# Fitting a minibinder to a Streptomyces PARP-type domain protein

A tryptophan juts from one helix of our target, offering a broad aromatic face among charged and oily neighbours. The target is a PARP-type domain-containing protein from Streptomyces, and its partner is an 87-residue, three-helix minibinder.

Target sequence: MSNPDRREEVCPDCQATPSNMDARIIKVGKDPATGAYYSTETWHTEDCPQHTVEQILMEDGVRRVKERNAWMKTAFPAAHERLKAAAAALEGNEVAAPFVAALTELVAQQAEHLGRFVPPDRWAEILDQHFPPAGEEPTA

Starting binder: MYEELREAVEEFTEDLEEALEEAEEDGDSLEALRAIYDLQIEFYKRAFDILGKYDPELAPTYNPAFTILKDLLIRQMEFEKEEFESQ

Co-folded model of the target and the binder:
């Protein structure tokens, strides 16, 4: 049985195949829900119109990621500072202060993971680390 | 207050795990993306509602904190959607 995830089709324009190593185009994507990285491979010679299409799509994707990263560099610190101000207003509250500290760390981790790729067990870990179940001590 | 916040955390993490498992099975990445972000926004809303219930004089502090997080998550989701759709 052939590998169903593998594309074996020959480009009708340029006839490139996996044996044409110079024609290999690798695109890396990320599943928006799970954060899992995946790659796809296609083969097109440099003169193939599809090679030009793939190059344009790759350049557009790089530009969009750069735009998002630039936005994150201002937006996440602003959110982080607002949460730190809320935590400071809660000084002396033995329940609410550690909880808001956990939220502050979640925002920091989201920024480090490009905003959305904090998986569920990592979310639980961060919340438990700063706001643990009864009888456990915060680890900071 | 502690018990209500812990319940919110535990329910959120369970719901998030379930949503991710469903996304891997279903394969509709954009619907899953929306569900994941909605869960996060609902969690923050529930958390700040609980905090505000026990300390209502801090509403001027809590309301802007929730608003900035909600707006941040919505914008983040829009970026991820645009990036996925541009492939």
């Amino acid at each position: 049985m052939s590998n169903p995830d593998r594309r074996e089709e020959v480009c009708p324009d340029c006839q490139a195949t996996p044996s044409n190593m110079d024609a290999r185009i690798i695109k890396v994507g990320k599943d928006p829900a799970t954060g899992a990285y995946y790659s796809t491979e296609t083969w097109h010679t440099e003169d193939c119109p599809q090679h030009t299409v793939e190059q344009i799509l790759m350049e557009d994707g790089v530009r969009r990621v750069k735009e998002r990263n630039a936005w994150m560099k201002t937006a996440f610190p602003a959110a982080h500072e607002r949460l730190k101000a809320a935590a400071a207003a809660l000084e002396g509250n033995e329940v609410a202060a550690p909880f808001v500290a956990a939220l502050t760390e979640l925002v920091a981790q989201q920024a480090e993971h490009l905003g959305r790729f904090v998986p569920p067990d990592r979310w639980a870990e961060i919340l438990d680390q700063h706001f643990p179940p009864a009888g456990e001590e915060p680890t900071a | 207050m502690y018990e209500e916040l812990r319940e919110a955390v535990e329910e959120f993490t369970e719901d998030l795990e379930e949503a991710l498992e469903e996304a891997e099975e279903d394969g509709d990445s954009l619907e899953a993306l929306r569900a994941i972000y909605d869960l996060q926004i609902e969690f923050y809303k529930r958390a700040f509602d609980i905090l505000g219930k026990y300390d209502p004089e801090l509403a001027p502090t809590y309301n802007p904190a929730f608003t900035i997080l909600k707006d941040l998550l919505i914008r983040q989701m829009e970026f991820e959607k645009e990036e996925f759709e541009s492939q």

Every structure and outcome here is a prediction, with no binding experiment behind it.

## Phe43→Leu and Leu72→Phe

Is this variant predicted to bind more strongly than the starting design?

Result: No, it appears to bind more weakly. Binder Phe72 reaches target Trp71 and Met72 as well as Phe76, while binder Leu43 leaves target Phe99 for Trp123. Binder Arg6 also loses target Phe131. Either replacement could be responsible.

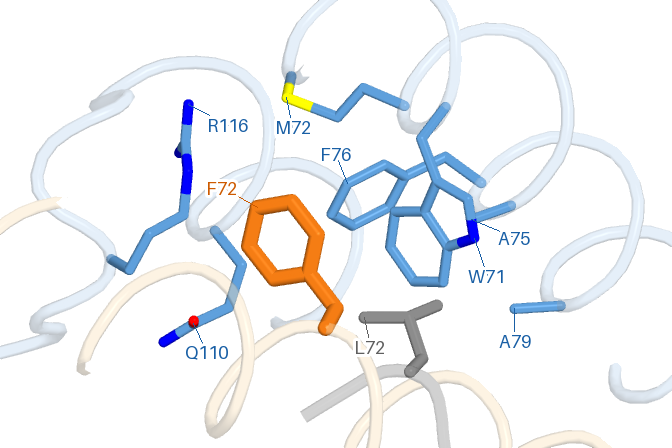
Leu72→Phe near target Trp71, Met72 and Phe76, with the old side chain gray, the new one orange and target residues blue. Throughout, dashed lines are the polar contacts of just the one model drawn; the discussion ignores those that don't recur across predictions.

## Arg6→Trp, Pro64→Arg and Glu83→Lys

Would these replacements make the binder better?

Result: Probably not; the prediction is far worse. They remove the salt bridges from binder Arg6 to target Asp128 and binder Glu83 to target Arg68. Spoiled charge pairing may be the cause, but the new complex cannot be modelled reliably.

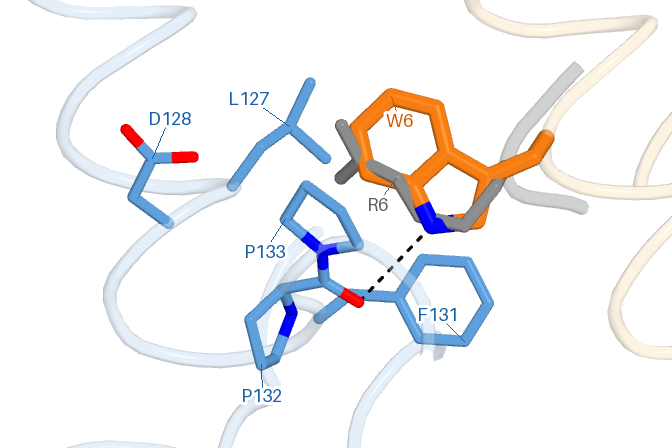
Arg6→Trp beside target Asp128 and Phe131.

## Glu4→Asp and Thr13→Ile

Would this variant outcompete the starting design?

Result: Plausibly not; they are predicted to be evenly matched. Binder position 4 makes no lasting contact either way. Ile13 gains target Trp123 and Ala124, but losses along the binder's third helix may offset that.

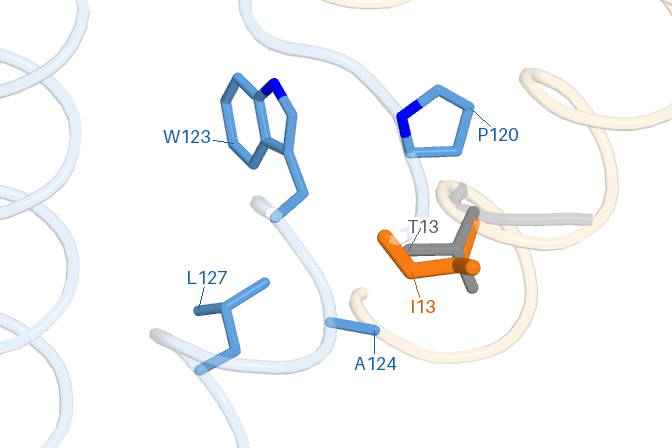
Thr13→Ile beside target Trp123 and Ala124.

## Leu16→Phe, Tyr37→Phe and Gln76→Trp

Is this trio predicted to strengthen binding?

Result: Yes, it appears to. In the binder's first helix, Phe16 adds target Phe117 and Trp123 to leucine's contact with Pro120. In the second, Phe37 meets target Phe117, where tyrosine only skimmed the loop. In the third, Trp76 gives up a hydrogen bond to target Gly115 but extends to Met72, Phe76, Gln110, Arg116 and Phe117.

The rings converge on target Phe117, suggesting better burial of nonpolar surface, though none can take sole credit. All three are carried forward.

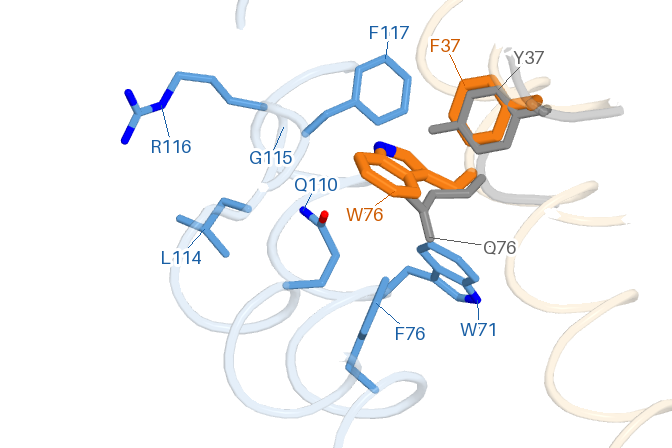
Gln76→Trp and Tyr37→Phe near target Trp71, Phe76 and Phe117.

## Trp76→Leu, Phe79→Glu and Ser86→Val

Would this set improve on the best design so far?

Result: Probably not; it is predicted to be far worse. Binder Leu76 no longer reaches target Gln110, Arg116 or Phe117, and Glu79 keeps target Arg68 but loses Glu67 and Trp71. Binder position 86 remains peripheral, so lost aromatic packing is the likelier explanation.

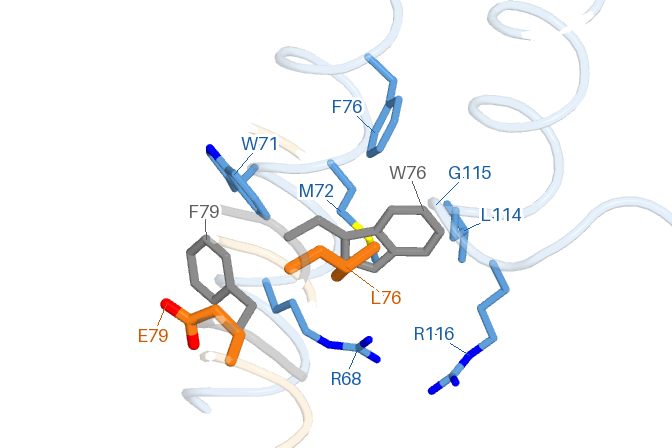
Trp76→Leu and Phe79→Glu near target Arg68 and Trp71.

## Arg6→Trp and Phe43→Leu

Would this variant outcompete the best design so far?

Result: No, it is expected to lose by a wide margin. Binder Trp6 rests against target Asp128 but cannot pair with its charge, and binder Leu43 loses the phenylalanine's hold on target Phe99 and Trp123. Binder Tyr2 also sheds its hydrogen bonds to the target backbone.

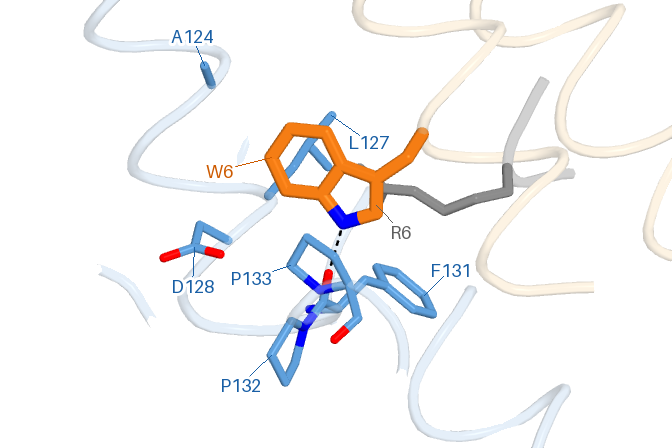
Arg6→Trp near target Asp128 and Pro133.

## Leu72→Pro, Trp76→Phe and Phe79→Leu

Is this design predicted to bind more strongly?

Result: No, it appears far weaker. The smaller binder residues at 76 and 79 both lose target Trp71, and the former also loses Phe117. Binder Pro72 keeps leucine's partners, but proline may strain the third helix.

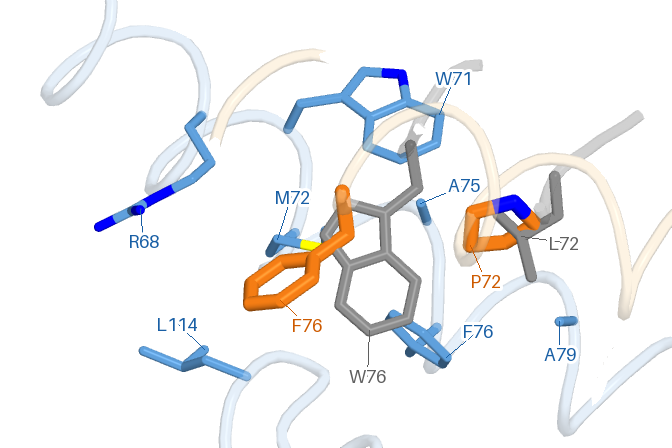
Trp76→Phe and Leu72→Pro near target Trp71, Met72 and Ala75.

## Phe16→Thr and Tyr62→Glu

Would these polar replacements make a better binder?

Result: Probably not; it looks worse in the model. Binder Thr16 retains only target Pro120, while binder Glu62 gives up tyrosine's contact with target Leu90. Both nonpolar patches probably suit rings better.

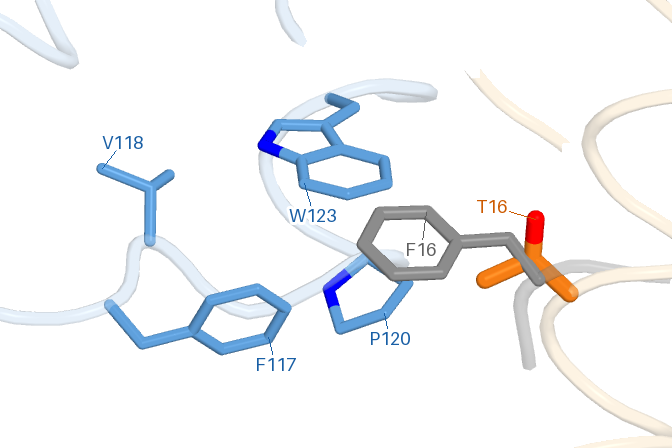
Phe16→Thr beside target Phe117, Pro120 and Trp123.

## Arg6→Glu and Phe16→Asp

Would this variant win a competition with the best design so far?

Result: No, it is predicted to lose heavily. Binder Glu6 disengages, plausibly repelled by target Asp128, arginine's former partner. Binder Asp16 loses target Phe117 and Trp123 and brings a charge to an oily patch.

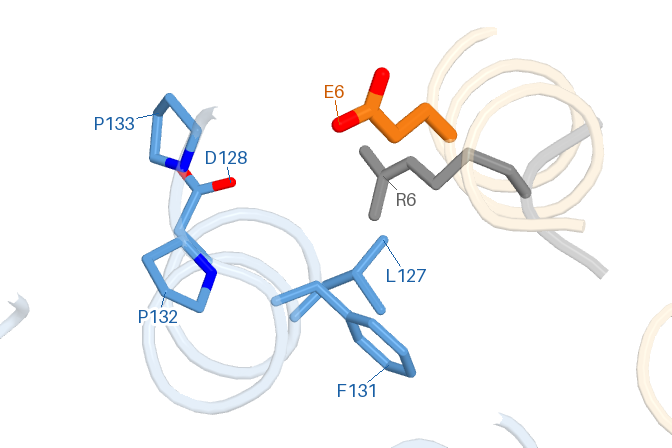
Arg6→Glu near target Asp128 and Phe131.

## Trp76→Tyr and Phe79→Asp

Is stronger binding predicted for this pair?

Result: No, binding appears weaker. Both new side chains touch target Arg68, but neither holds Trp71. Binder Tyr76 also loses target Met72, Phe76, Gln110 and Phe117, suggesting that a single ring cannot span what tryptophan does.

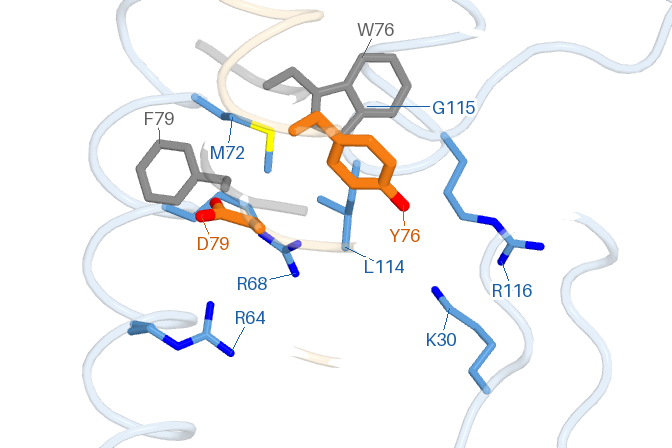
Trp76→Tyr and Phe79→Asp near target Arg68, Gly115 and Arg116.

## Ile68→Val and Arg75→Gln

Would these third-helix replacements improve the binder?

Result: Probably not; the prediction is about the same. Binder Val68 still meets target Ala79 and Arg82, and Gln75 still lies against target Trp71. Shorter side chains seem sufficient, but neither is kept.

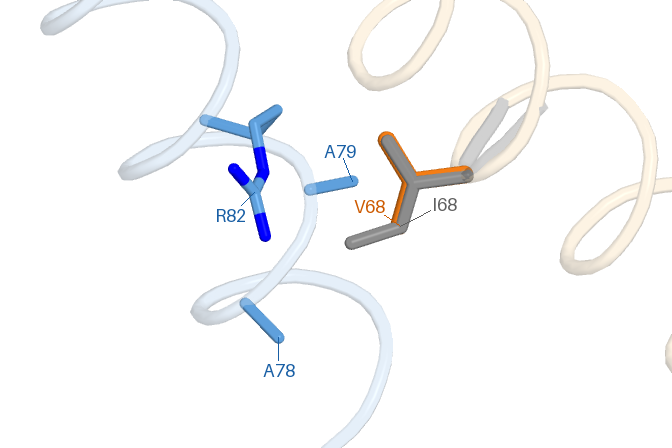
Ile68→Val beside target Ala79 and Arg82.

## Leu20→Ile and Ala65→Ile

Would this variant outcompete the best design so far?

Result: Yes, the prediction suggests it would. Binder position 20 touches target Pro120 as before. In the third helix, Ala65 only grazes the target, whereas Ile65 reaches target Leu83, Ala86 and Val100. Filling that hydrophobic space plausibly explains the gain, although neither replacement is tested alone. Both are carried forward.

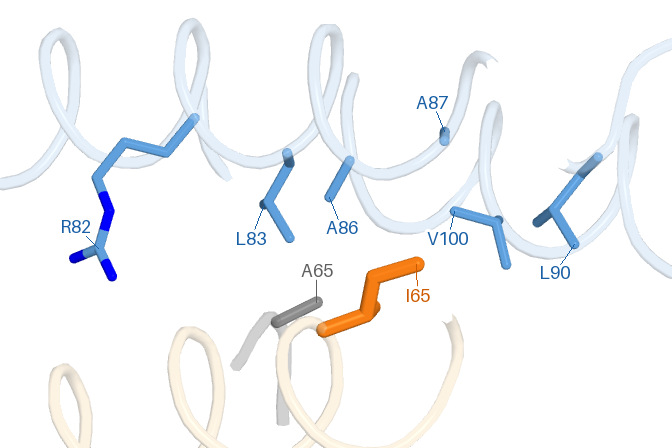
Ala65→Ile among target Leu83, Ala86 and Val100.

## Thr13→Ile and Leu73→Tyr

Is this pair predicted to tighten binding?

Result: No, it appears comparable. Binder Ile13 again meets target Trp123 and Ala124, while Tyr73 merely brushes target Phe76 and Gln110. Extra contact does not guarantee a better design.

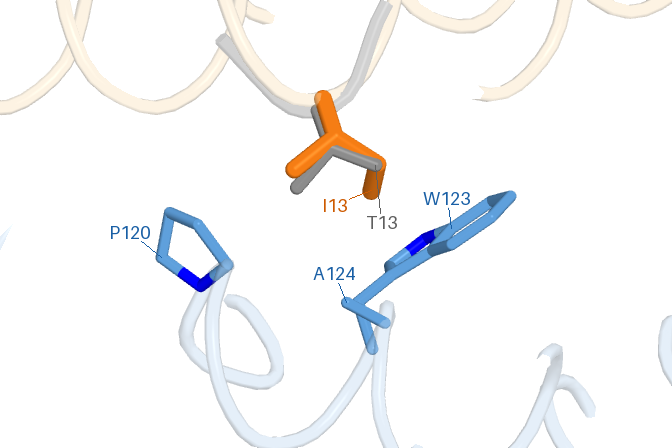
Thr13→Ile near target Pro120, Trp123 and Ala124.

## Phe16→Val and Ala47→Ile

Would these branched side chains make the binder better?

Result: Probably not; the modelled design is far worse. Binder Val16 loses target Phe117 and Trp123, as threonine and aspartate do, so hydrophobicity without reach seems insufficient. Binder Ile47 keeps alanine's contact with target Phe99, though its bulk could contribute to the decline.

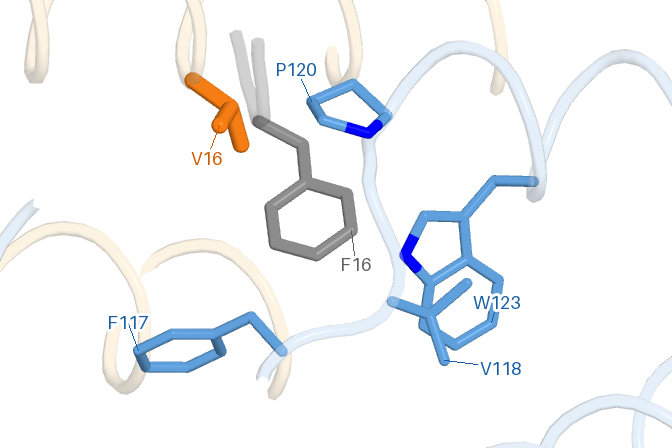
Phe16→Val beside target Phe117, Pro120 and Trp123.

## Tyr44→Phe, Leu51→Met and Leu73→Tyr

Would this variant beat the best design so far to the target?

Result: Plausibly not; they look evenly matched in the model. Binder Met51 preserves leucine's contacts with target Ala96 and Phe99. Binder Phe44 eases away from target Leu103, and binder Tyr73 again sits at the fringe.

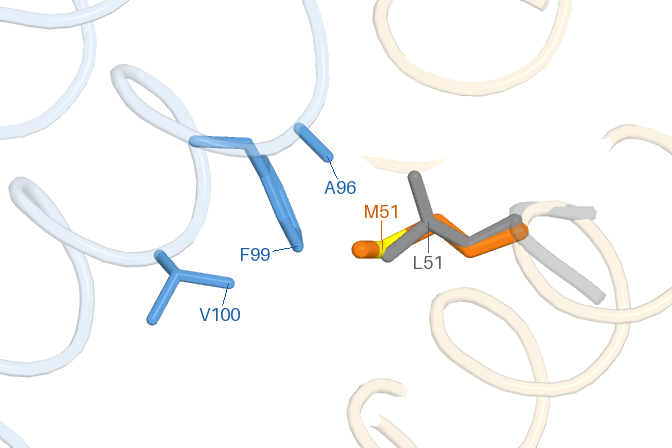
Leu51→Met beside target Ala96 and Phe99.

## Tyr2→Leu, Gln40→His and Leu72→Arg

Is this combination predicted to bind more strongly?

Result: No, it appears to bind more weakly. Binder Leu2 lacks tyrosine's hydrogen bonds to the backbone of target Pro132 and Ala134. Binder Arg72 gains a hydrogen bond to target Gln110 but loses Trp71, Ala75, Ala79 and Val107, probably a poor trade in nonpolar surroundings. Binder position 40 stays against target Phe117.

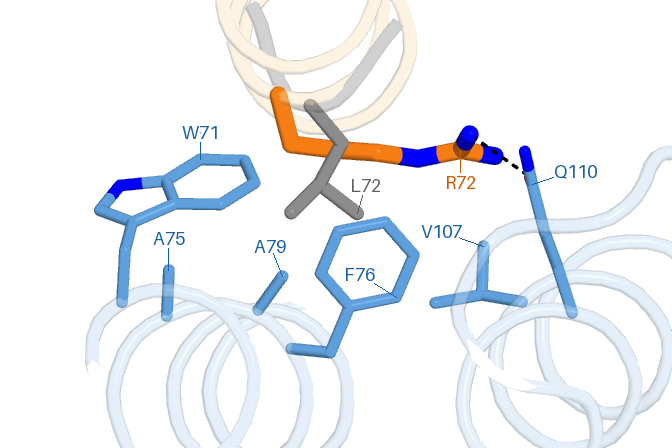
Leu72→Arg near target Trp71, Phe76 and Gln110.

## What this target wants

The best design combines Leu16→Phe, Leu20→Ile, Tyr37→Phe, Ala65→Ile and Gln76→Trp. It is predicted to be far better than the start, with a confidently modelled interface.

Final sequence: MYEELREAVEEFTEDFEEAIEEAEEDGDSLEALRAIFDLQIEFYKRAFDILGKYDPELAPTYNPIFTILKDLLIRWMEFEKEEFESQ

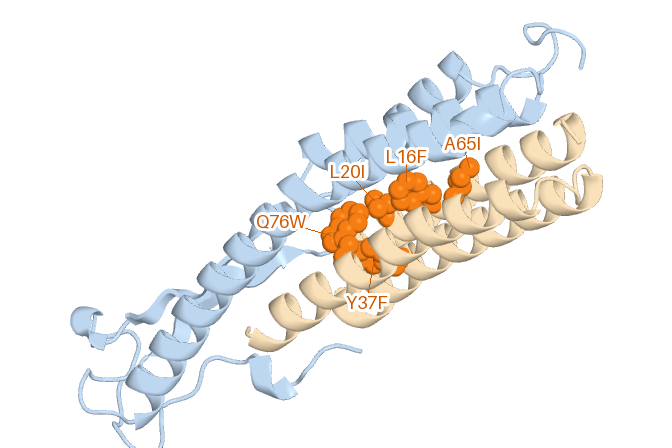
The final complex, with the target pale blue, the binder pale orange and replaced side chains as orange spheres.

The predictions favor large aromatics around target Trp71, Phe117 and Trp123, supplied by binder Phe16, Phe37, Phe43, Trp76 and Phe79. They favor aliphatic side chains at binder 65 and 72, against the target's helices. At the edge, they favor binder Arg6 pairing with target Asp128 and binder Tyr2 hydrogen bonding to the target backbone. Binder glutamates 80, 82 and 83 complement target Lys30, Arg64 and Arg68.

Modest replacements at binder 44, 51, 68 and 75 look tolerated. The predictions argue against shrinking the aromatics at 16, 43, 76 and 79, removing the positive charge at 6, or placing proline or arginine at 72. Because the replacements come in groups, each preference remains an inference.